The target is a putative restriction endonuclease domain-containing protein from Alienimonas, and the binder is an 88-residue minibinder. The problem at this site is one of mixed chemistry. Greasy leucines, valines and isoleucines line strands and loops, while arginines, lysines and acids sit close by. A binder has to bury oily side chains against the first group and match charges with the second, often only a few residues apart. In each round below, one or more edits are made to the best design so far, and the result is compared with that design. Both the poses and the effects on binding are computed, read from how a structure prediction model judges the interface; nothing here is measured.

Target sequence: MFPAAPAAPPAPPQQTARRLVPPLVLRGVSWRSYRELRDDPGNERVRLTYDAASRRLEISVPGKRHENVAELLGYFVAAFGRIRRLNIIPVGSTTWRKADVGGAEGDKAFYVGRSAADLALNGNFPDLDGGDVPPDLVLEVDVTSPGVEKLPIYAGLGVPEVWTWENDVVVARRLGDGGYRVVADSVELPGFPLAFAAELVATRADAATFELEEAFAAHLRADG

Starting binder sequence: MSEDNKKSAKRLRFLARSYKRARPKDDDVSKEEYEALFDLIDQAIDVMLDDPDIEVILPDPLDLDDLNDSTAEEARKDIEEKLKEIEE

Here is the predicted structure of the unmutated complex.
């Protein structure tokens, strides 16, 4: 049984920073130095956000609540693909990077409407400098960053759509001529119920994960 | 190797060790993720010392207000003492 549409009050603002280690920001970092840090296998658990234009590198780690929100939204994206028969290839928190632009790991990333054969991914990392395509959709939970902003990096990489989660809201952002613009409906996942998905994630503490997944699937089937 | 970079490297390494020791058990970040972060901080210090153009933008040096047990208080005192040594 999934929870009814909640009327819970909004969470208190800015009460708790649950992180004791603030993000580290380095300035003057070359593309070569960024790659050396990123490519070290010991660093796979650490997020590196590099902006080539400013030569700034932000170093951070994700939190468990962060990961849970990202996973739930990813489950809903996958369920949407299955129910609407839209091919979605999830690629997790893969590093997306390009010389002269920078690099970042999204919380989730997806190719949409493509076959695995057509993607012809090179090796273990996508090689955007070598002609691999960027993801069609990136998901970012709590995108606000004190050091290096990811949206300009994704725009330079050519990511057509980014979803951001903040304060229990999912916002779809579509790449245009001047960067990203908020859109009411996803272009990559037409008809995806952004507001309903956000409501389910916001109530995650009140339900089992399978109940949230079942509620999402039922919503999509009733719509169809 | 600028003297400012050497001082920043000492501070950063000390902060990383201090956070590793003072980490509260209920922190949102797992022990393994903290260890990976601290190892990368050591690598970043090495990169910084080898490249004079790199500058570290340090966070506020100590935010221990969220640590509220006796282990945290001992770590806080040790951090404060060692930072005085580094600055002298």
């Amino acid at each position: 049984m999934f929870p009814a549409a909640p009327a819970a009050p909004p969470a208190p603002p800015q009460q708790t920073a649950r992180r004791l280690v603030p993000p580290l920001v380095l300035r003057g970092v070359s593309w070569r130095s960024y790659r050396e840090l990123r490519d070290d296998p010991g660093n796979e658990r650490v997020r590196l956000t590099y902006d080539a234009a400013s030569r700034r590198l932000e170093i951070s780690v994700p939190g468990k609540r962060h990961e849970n929100v990202a996973e739930l939204l990813g489950y809903f994206v996958a369920a949407f693909g299955r129910i609407r028969r839209l091919n979605i290839i999830p690629v997790g928190s893969t590093t997306w990077r390009k010389a002269d632009v920078g690099g970042a790991e999204g919380d989730k990333a997806f190719y949409v409407g493509r076959s695995a054969a057509d993607l012809a991914l090179n090796g273990n990392f996508p090689d955007l400098d070598g002609g691999d395509v960027p993801p069609d959709l990136v998901l970012e939970v709590d995108v606000t960053s004190p050091g290096v902003e990811k949206l300009p990096i994704y725009a330079g990489l050519g990511v057509p759509e980014v979803w951001t989660w903040e304060n229990d809201v999912v916002v779809a952002r579509r790449l245009g001529d001047g960067g990203y613009r908020v859109v009411a409906d996803s272009v990559e996942l037409p008809g995806f119920p952004l507001a309903f998905a956000a409501e389910l994630v916001a109530t995650r503490a009140d339900a089992a994960t399978f109940e949230l997944e079942e509620a999402f699937a039922a919503h999509l089937r009733a719509d169809g | 190797m600028s003297e400012d970079n050497k001082k920043s490297a000492k501070r950063l390494r000390f902060l990383a060790r201090s956070y590793k020791r003072a980490r509260p058990k209920d922190d949102d970040v797992s022990k393994e993720e903290y260890e990976a972060l601290f190892d990368l901080i050591d690598q970043a210090i090495d990169v910084m010392l080898d490249d004079p153009d790199i500058e570290v933008i340090l966070p506020d040096p100590l935010d221990l207000d969220d640590l509220n047990d006796s282990t945290a208080e001992e770590a806080r005192k040790d951090i404060e003492e060692k930072l005085k040594e580094i600055e002298e």

Q: Binder residue 33 lies on helix 2 and residue 70 on helix 4. If E33K/S70E were made in the starting design, would binding to the target suffer?

A: No, predicted binding would actually improve, and this variant becomes the best design so far. The binder's Glu33 lies against target Arg45 but also near target Glu67, a like charge. Lys33 instead pairs with Glu67, rests on Val61 and hydrogen-bonds to the backbone of Pro62. Relief of the acid-acid clash is a likely reason. Residue 70 has no steady target contact before or after, and its share is not isolated.

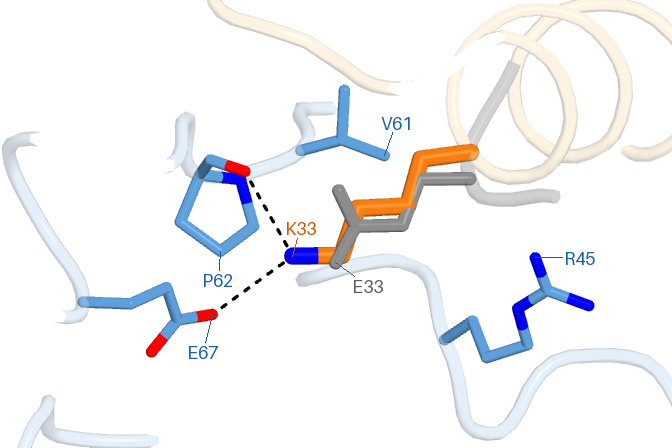
Close-up of E33K, with the old side chain in gray, the new one in orange and target residues Arg45, Val61, Pro62 and Glu67 in blue. Here and below, any dashes link polar atoms that lie close in one sampled model; the text counts only contacts that most of the models share.

Q: Binder residue 24 is in a loop and residue 37 is on helix 2. Would you keep the P24L/L37F variant or drop it?

A: Either way; predicted binding doesn't shift, so the best design so far stays as it is. Phe37 covers the same target residues as Leu37 did: Val21, Ile59, Ser60 and Val61. Pro24 only grazes target Leu20, and Leu24 loses even that, while the binder's Pro59 gains a contact with target Pro22. Probably one greasy side chain simply stands in for another at position 37.

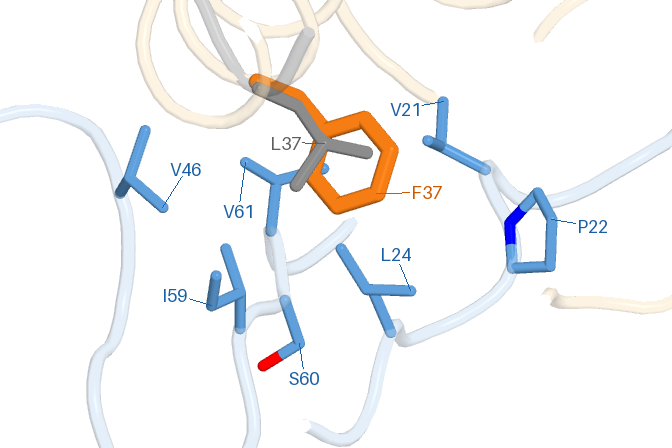
Close-up of L37F, with target residues Val21, Pro22, Leu24, Val46, Ile59, Ser60 and Val61.

Q: Residue 19 is on the binder's helix 1, and residue 37 comes up again. How is binding affected by Y19D/L37E?

A: Negatively, and by a large margin in the prediction; the edits are not carried forward. In the best design so far, Tyr19 rests on target Pro22 and Leu37 sits among Val21, Ile59, Ser60 and Val61. With both replaced by acids, the model no longer places either residue reliably. Negative charge is presumably a poor match for such an oily surface, though this round can't say which edit costs more.

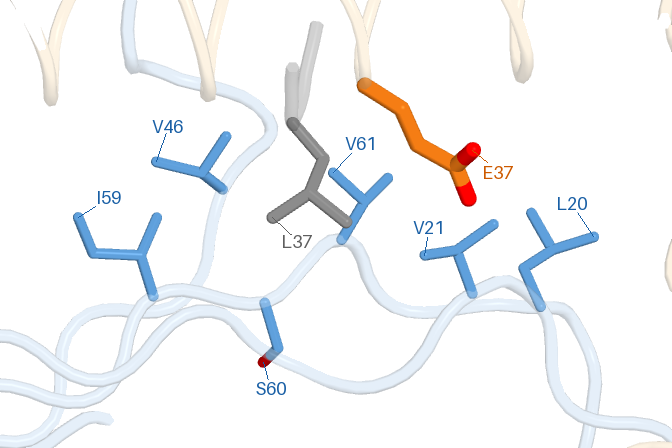
Close-up of L37E, with target residues Leu20, Val21, Val46, Ile59, Ser60 and Val61.

Q: Binder residue 28 sits in the loop between helices 1 and 2. If you can, please tell me: with the D28G variant, does the binder become less sticky toward the target?

A: Yes, it is predicted to be less sticky, and the edit is dropped. The Asp28 side chain hydrogen-bonds to the backbone of target Lys64 and Arg65 and lies against Gly63. Gly28 keeps only the backbone-to-backbone bond with Lys64. Glycine has no side chain to make the other bonds, which likely explains the loss. A new contact between the binder's Asp66 and target Arg19 doesn't make up for it.

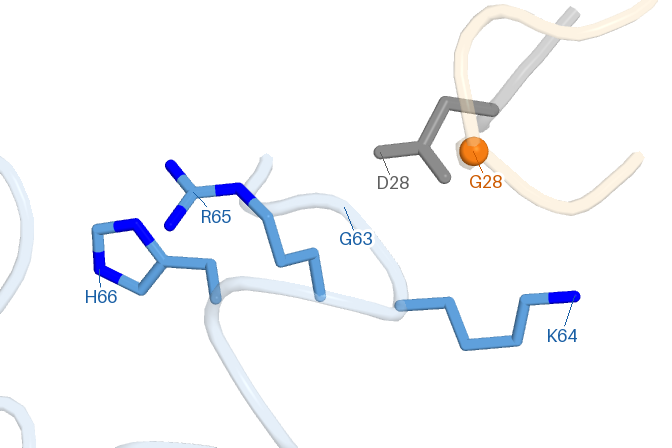
Close-up of D28G, with target residues Gly63, Lys64, Arg65 and His66.

Q: Position 19 returns, this time alone and with a greasy replacement. Describe the binding consequence of the Y19I variant.

A: Decline, and a large one by prediction, so Tyr19 stays. The tyrosine's contact is with target Pro22; Ile19 has no dependable placement. Since isoleucine is also oily, grease alone doesn't seem to be enough here. The aromatic ring, the hydroxyl or both may matter.

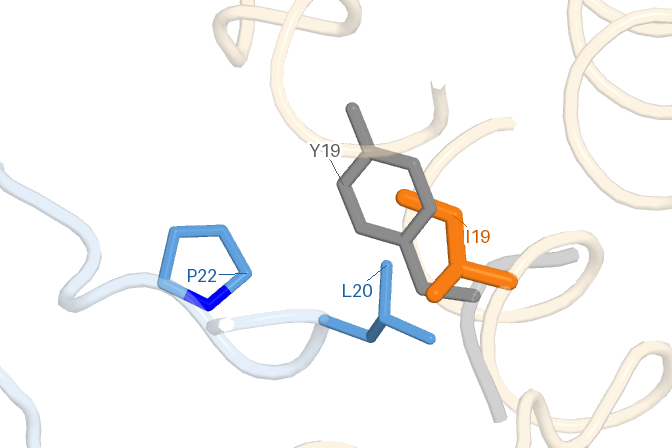
Close-up of Y19I, with target residues Leu20 and Pro22.

Q: Binder residue 43 is on helix 2, and residue 57 is in a loop. Is Q43D/I57E harmful or helpful to the complex with the target?

A: Helpful, according to the prediction, and this becomes the best design so far. Ile57 merely lies against target Arg27. Glu57 touches both Arg27 and Val25, forms a backbone-to-backbone bond with Val25 and makes a salt bridge with Arg56. At position 43, Asp keeps the hydrogen bond to target Asn43 but loses the contact with Leu37 and sits near Asp40, a like charge. An acid beside arginines is the plausible gain, but the two edits aren't separated here.

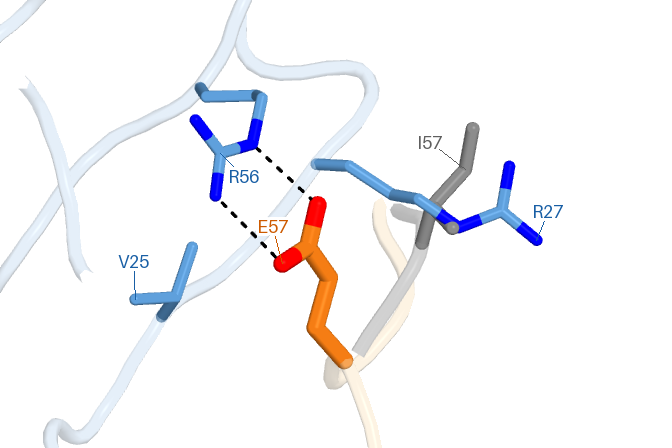
Close-up of I57E, with the old binder laid onto the new pose and target residues Val25, Arg27 and Arg56.

Q: Position 57 now has its charge reversed. If E57K were made, would binding to the target suffer?

A: Yes, predicted binding would suffer badly, and Glu57 stays. The salt bridge with target Arg56 and the contacts with Val25 and Arg27 give way to a lysine the model can't place with confidence. A positive side chain near two arginines would be expected to repel them.

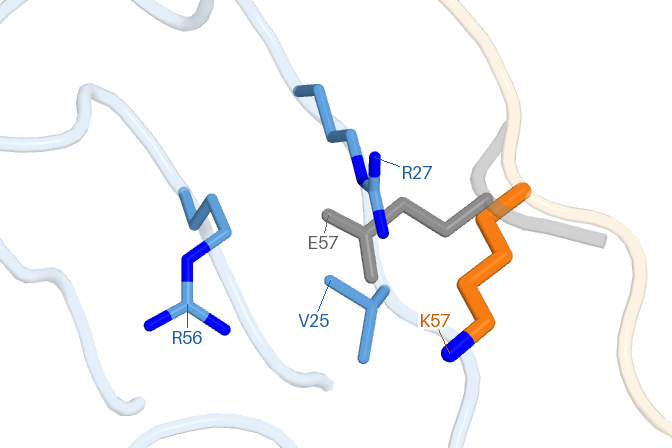
Close-up of E57K, with target residues Val25, Arg27 and Arg56.

Q: Next door in the same loop is binder residue 56. Would you keep the V56Q variant or drop it?

A: Drop it; binding is predicted to suffer heavily. Val56 sits on target Leu26, whereas Gln56 turns up against Leu24. The binder's Glu57 and Leu62 pick up contacts with target Arg56 and Pro22, but Tyr19 loses its own hold on Pro22. A polar amide is probably a weaker partner than valine for this leucine-rich strand.

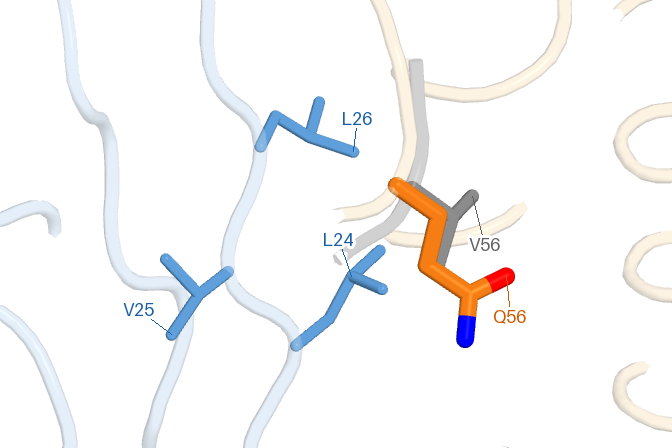
Close-up of V56Q, with target residues Leu24, Val25 and Leu26.

Q: Binder residue 16 is within helix 1 and residue 68 is in a loop. How is binding affected by A16P/N68S?

A: Negatively, with a large predicted loss, so neither edit is kept. Both original residues are at the margins: Ala16 brushes target Leu24 and Asn68 brushes Thr16. After the edits, neither position is placed reliably. Such slight contacts don't explain so large a drop. Proline generally fits poorly inside a helix, which may be the cause, but the edits were only made together.

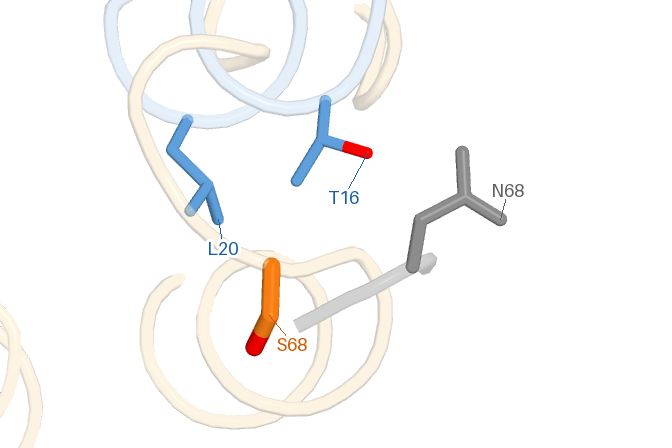
Close-up of N68S, with the variant laid onto the earlier design's pose and target residues Thr16 and Leu20.

Q: Position 68 is edited again, now alongside residue 36 on helix 2. If you can, please tell me: with the A36K/N68K variant, does the binder become less sticky toward the target?

A: Yes, much less sticky by prediction, and the best design so far is unchanged. Ala36 lightly meets target Arg45 and Val46, and Asn68 again only brushes Thr16. Neither lysine gets a trustworthy position. A long, charged side chain may be too much where a small alanine fits, but the round doesn't separate the two sites.

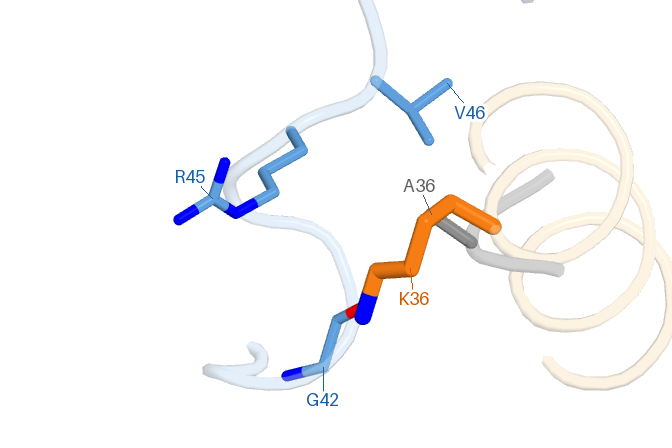
Close-up of A36K, with target residues Gly42, Arg45 and Val46.

Q: Binder residue 40 is on helix 2. Describe the binding consequence of the L40Q variant.

A: Decline, again a large predicted one, and the edit is dropped. Leu40 nestles among target Asn43, Val46, Leu48 and Ile59, while Gln40 has no settled position. Three of those four neighbors are greasy, so a polar side chain is likely a poor substitute.

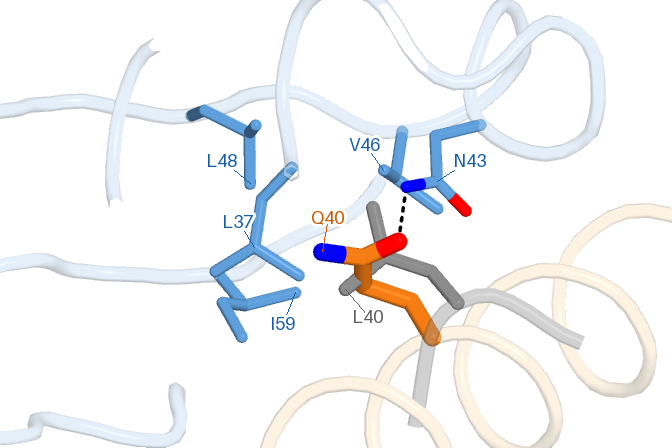
Close-up of L40Q, with target residues Leu37, Asn43, Val46, Leu48 and Ile59.

Q: Binder residue 54 is in the loop that also holds residues 56 and 57. Is I54D harmful or helpful to the complex with the target?

A: Harmful, and strongly so in the prediction; Ile54 stays. It rests on target Leu26 and Val29, and the model can't confidently position Asp54 in its place. Putting a negative charge against two oily residues is the probable fault.

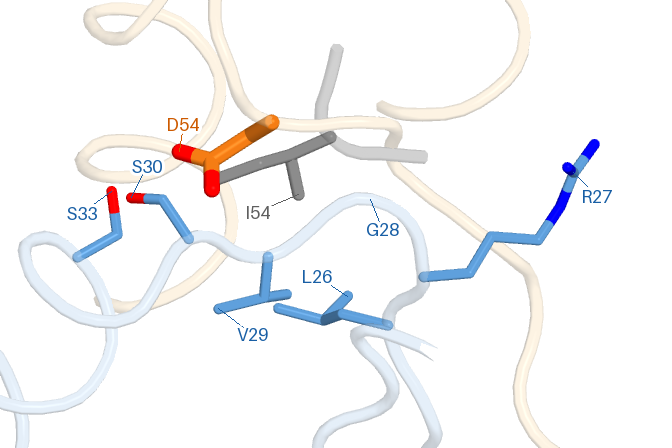
Close-up of I54D, with the variant laid onto the earlier design's pose and target residues Leu26, Arg27, Gly28, Val29, Ser30 and Ser33.

Q: Binder residue 29 is in the loop before helix 2, and position 36 is back with the opposite charge. If V29L/A36E were made, would binding to the target suffer?

A: Yes, predicted binding would suffer greatly, and neither edit is carried forward. Val29 sits on target Val61, and Ala36 lightly meets Arg45 and Val46; both replacements lose any reliable placement. Leucine is as greasy as valine, so polarity can't be the problem at 29. Bulk could be at fault at either site, but the contacts don't settle it.

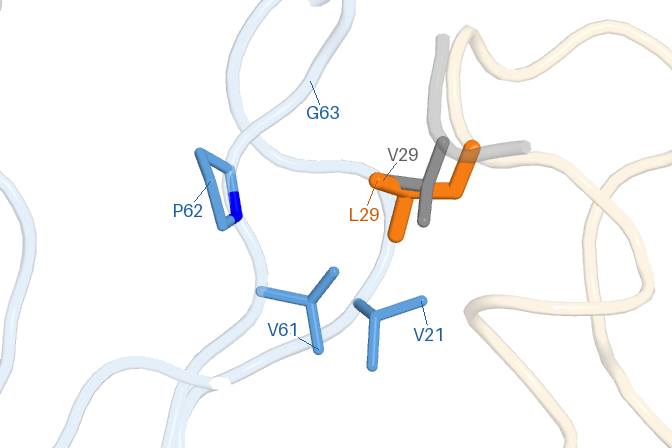
Close-up of V29L, with target residues Val21, Val61, Pro62 and Gly63.

Q: Binder residue 27 is next to Asp28 in the loop. Would you keep the D27H variant or drop it?

A: Drop it; binding is predicted to suffer, though less drastically than in the previous round. Asp27 hydrogen-bonds to target Lys64 through its own backbone. His27 loses that bond and is left with only a faint contact to the same lysine. Exchanging an acid for histidine beside a lysine may also give up some favorable charge, but the contacts don't show why the backbone bond goes.

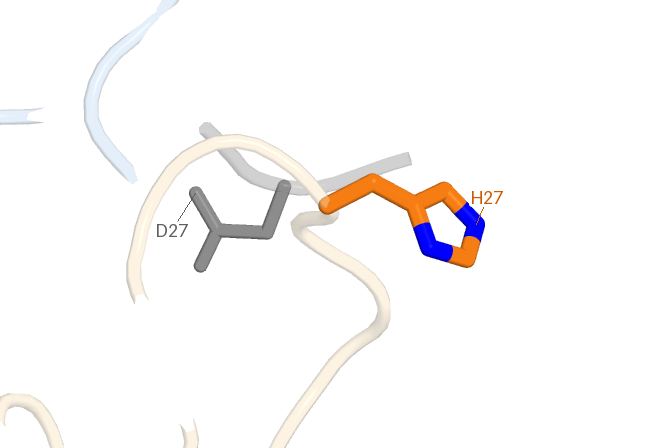
Close-up of D27H, with no target residue close enough to be drawn.

Q: Position 40 gets a milder change, from one greasy residue to a smaller one. How is binding affected by L40V?

A: Negatively, in the prediction, so Leu40 stays. Val40 still reaches target Asn43, Val46 and Ile59 but loses Leu48. The binder's Asp53 gains a salt bridge with target Arg55, which doesn't rescue the variant. Valine's smaller size probably leaves the pocket less well filled.

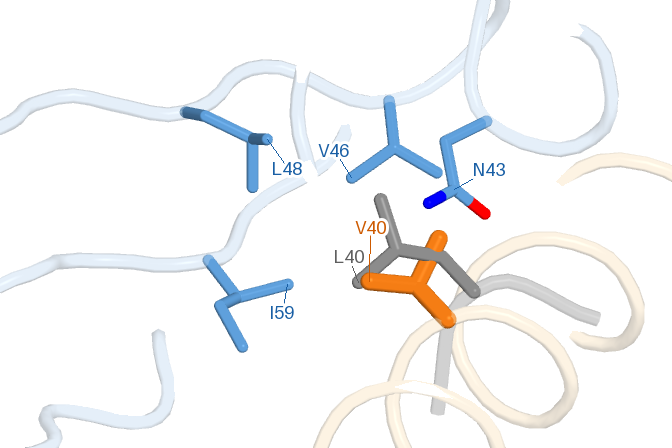
Close-up of L40V, with target residues Asn43, Val46, Leu48 and Ile59.

Q: Position 28 is tried again, together with residue 44 on helix 2. If you can, please tell me: with the D28H/A44K variant, does the binder become less sticky toward the target?

A: Yes, far less sticky by prediction, and both edits are dropped. Asp28 holds the Lys64 and Arg65 backbone and touches Gly63, while Ala44 sits on target Leu37. Neither His28 nor Lys44 is placed reliably. Losing the acid's bonds probably hurts, as D28G suggests, but how much Lys44 adds is unknown.

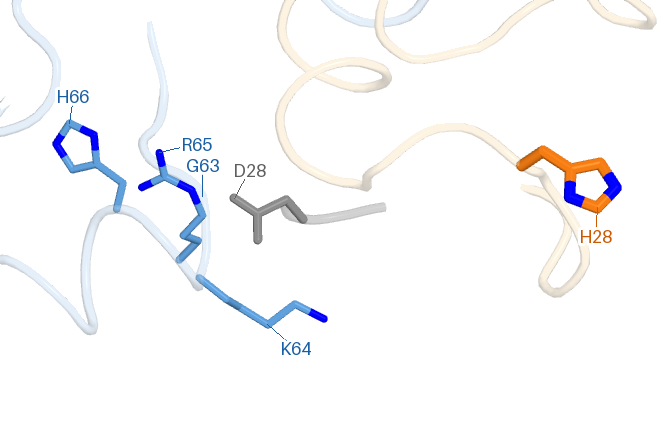
Close-up of D28H, with the variant laid onto the earlier design's pose and target residues Gly63, Lys64, Arg65 and His66.

Q: L40V is now paired with an edit to its helix 2 neighbor. Describe the binding consequence of the L40V/I41F variant.

A: Decline, and a larger predicted one than L40V gives alone. Val40 again misses target Leu48. Phe41 rests on Val21 and Leu24, where Ile41 only skims Leu24 and Ile59, and the binder's Glu57 gains a salt bridge with Arg27. These look like gains, so the contacts don't explain the deeper loss. The best design so far stays as it is.

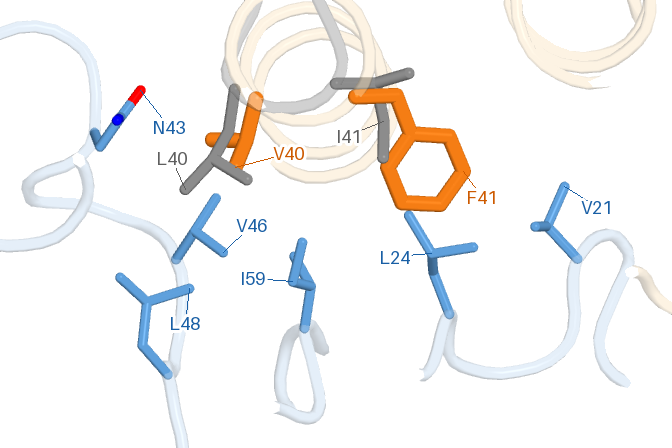
Close-up of L40V/I41F, with target residues Val21, Leu24, Asn43, Val46, Leu48 and Ile59.

Q: Position 33 returns, now as Lys33 from the first round. Is K33Q harmful or helpful to the complex with the target?

A: Helpful, by prediction, and the variant becomes the best design so far. Lys33 gives up its salt bridge with target Glu67 and its contacts with Val61 and Pro62; Gln33 keeps a hydrogen bond to Glu67. Elsewhere, the binder's Tyr19 and Arg23 now hydrogen-bond to the backbone of Val61, while Tyr19 leaves Pro22 and Asp28 loses Gly63 and its side-chain bond to Lys64. The new bonds may outweigh the losses, though that is only an inference.

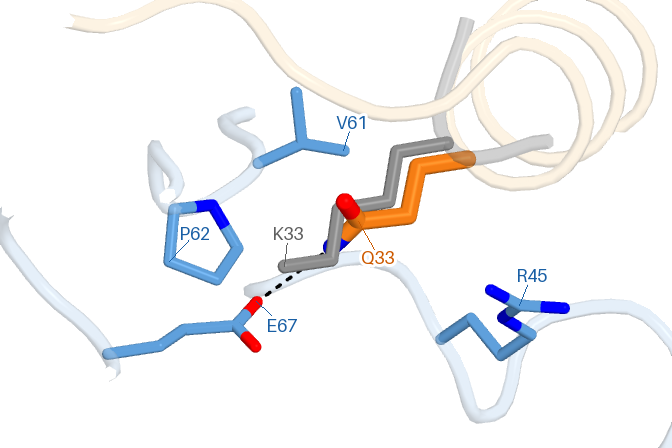
Close-up of K33Q, with target residues Arg45, Val61, Pro62 and Glu67.

The last variant is the best design overall. It differs from the start by E33Q/Q43D/I57E/S70E and is predicted to bind far better.

Final binder sequence: MSEDNKKSAKRLRFLARSYKRARPKDDDVSKEQYEALFDLIDDAIDVMLDDPDIEVELPDPLDLDDLNDETAEEARKDIEEKLKEIEE

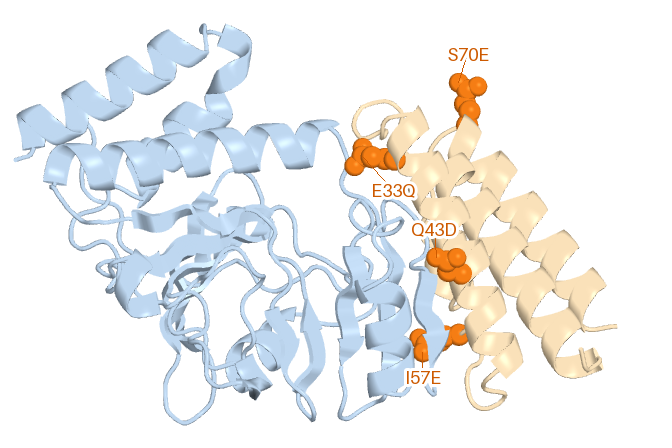
The whole final complex, with the target in pale blue, the binder in pale orange and the side chains that differ from the start as orange spheres.

Q: What does this target want from a binder?

A: The predictions favor a greasy core with well-placed polar and charged contacts around it. Leu40 is the clearest case: it fills a pocket formed by target Asn43, Val46, Leu48 and Ile59, and both a smaller and a polar replacement lose ground. Ile54 and Val56 should stay oily against Leu26. Position 37 appears to accept Leu or Phe, while Glu fails there in company with Y19D. Tyr19 looks hard to replace, since even isoleucine fails.

Near target Arg56 and Arg27, an acid at position 57 is favored and a lysine is strongly disfavored. Asp28 suits the Lys64 and Arg65 stretch; glycine weakens binding there, and histidine fails alongside A44K. Asp27 is also better left alone. Facing target Glu67, position 33 does better with Gln than with Lys, and the one round that removes Glu there, together with S70E, is a gain.

What to avoid, then, is charge against the oily strand, positive charge beside the arginines, and probably bulk at Ala36, where both Lys and Glu fail, though always with a second edit. The effects of residues 16, 29, 43, 44, 68 and 70 remain unproven, because each is only ever changed alongside another.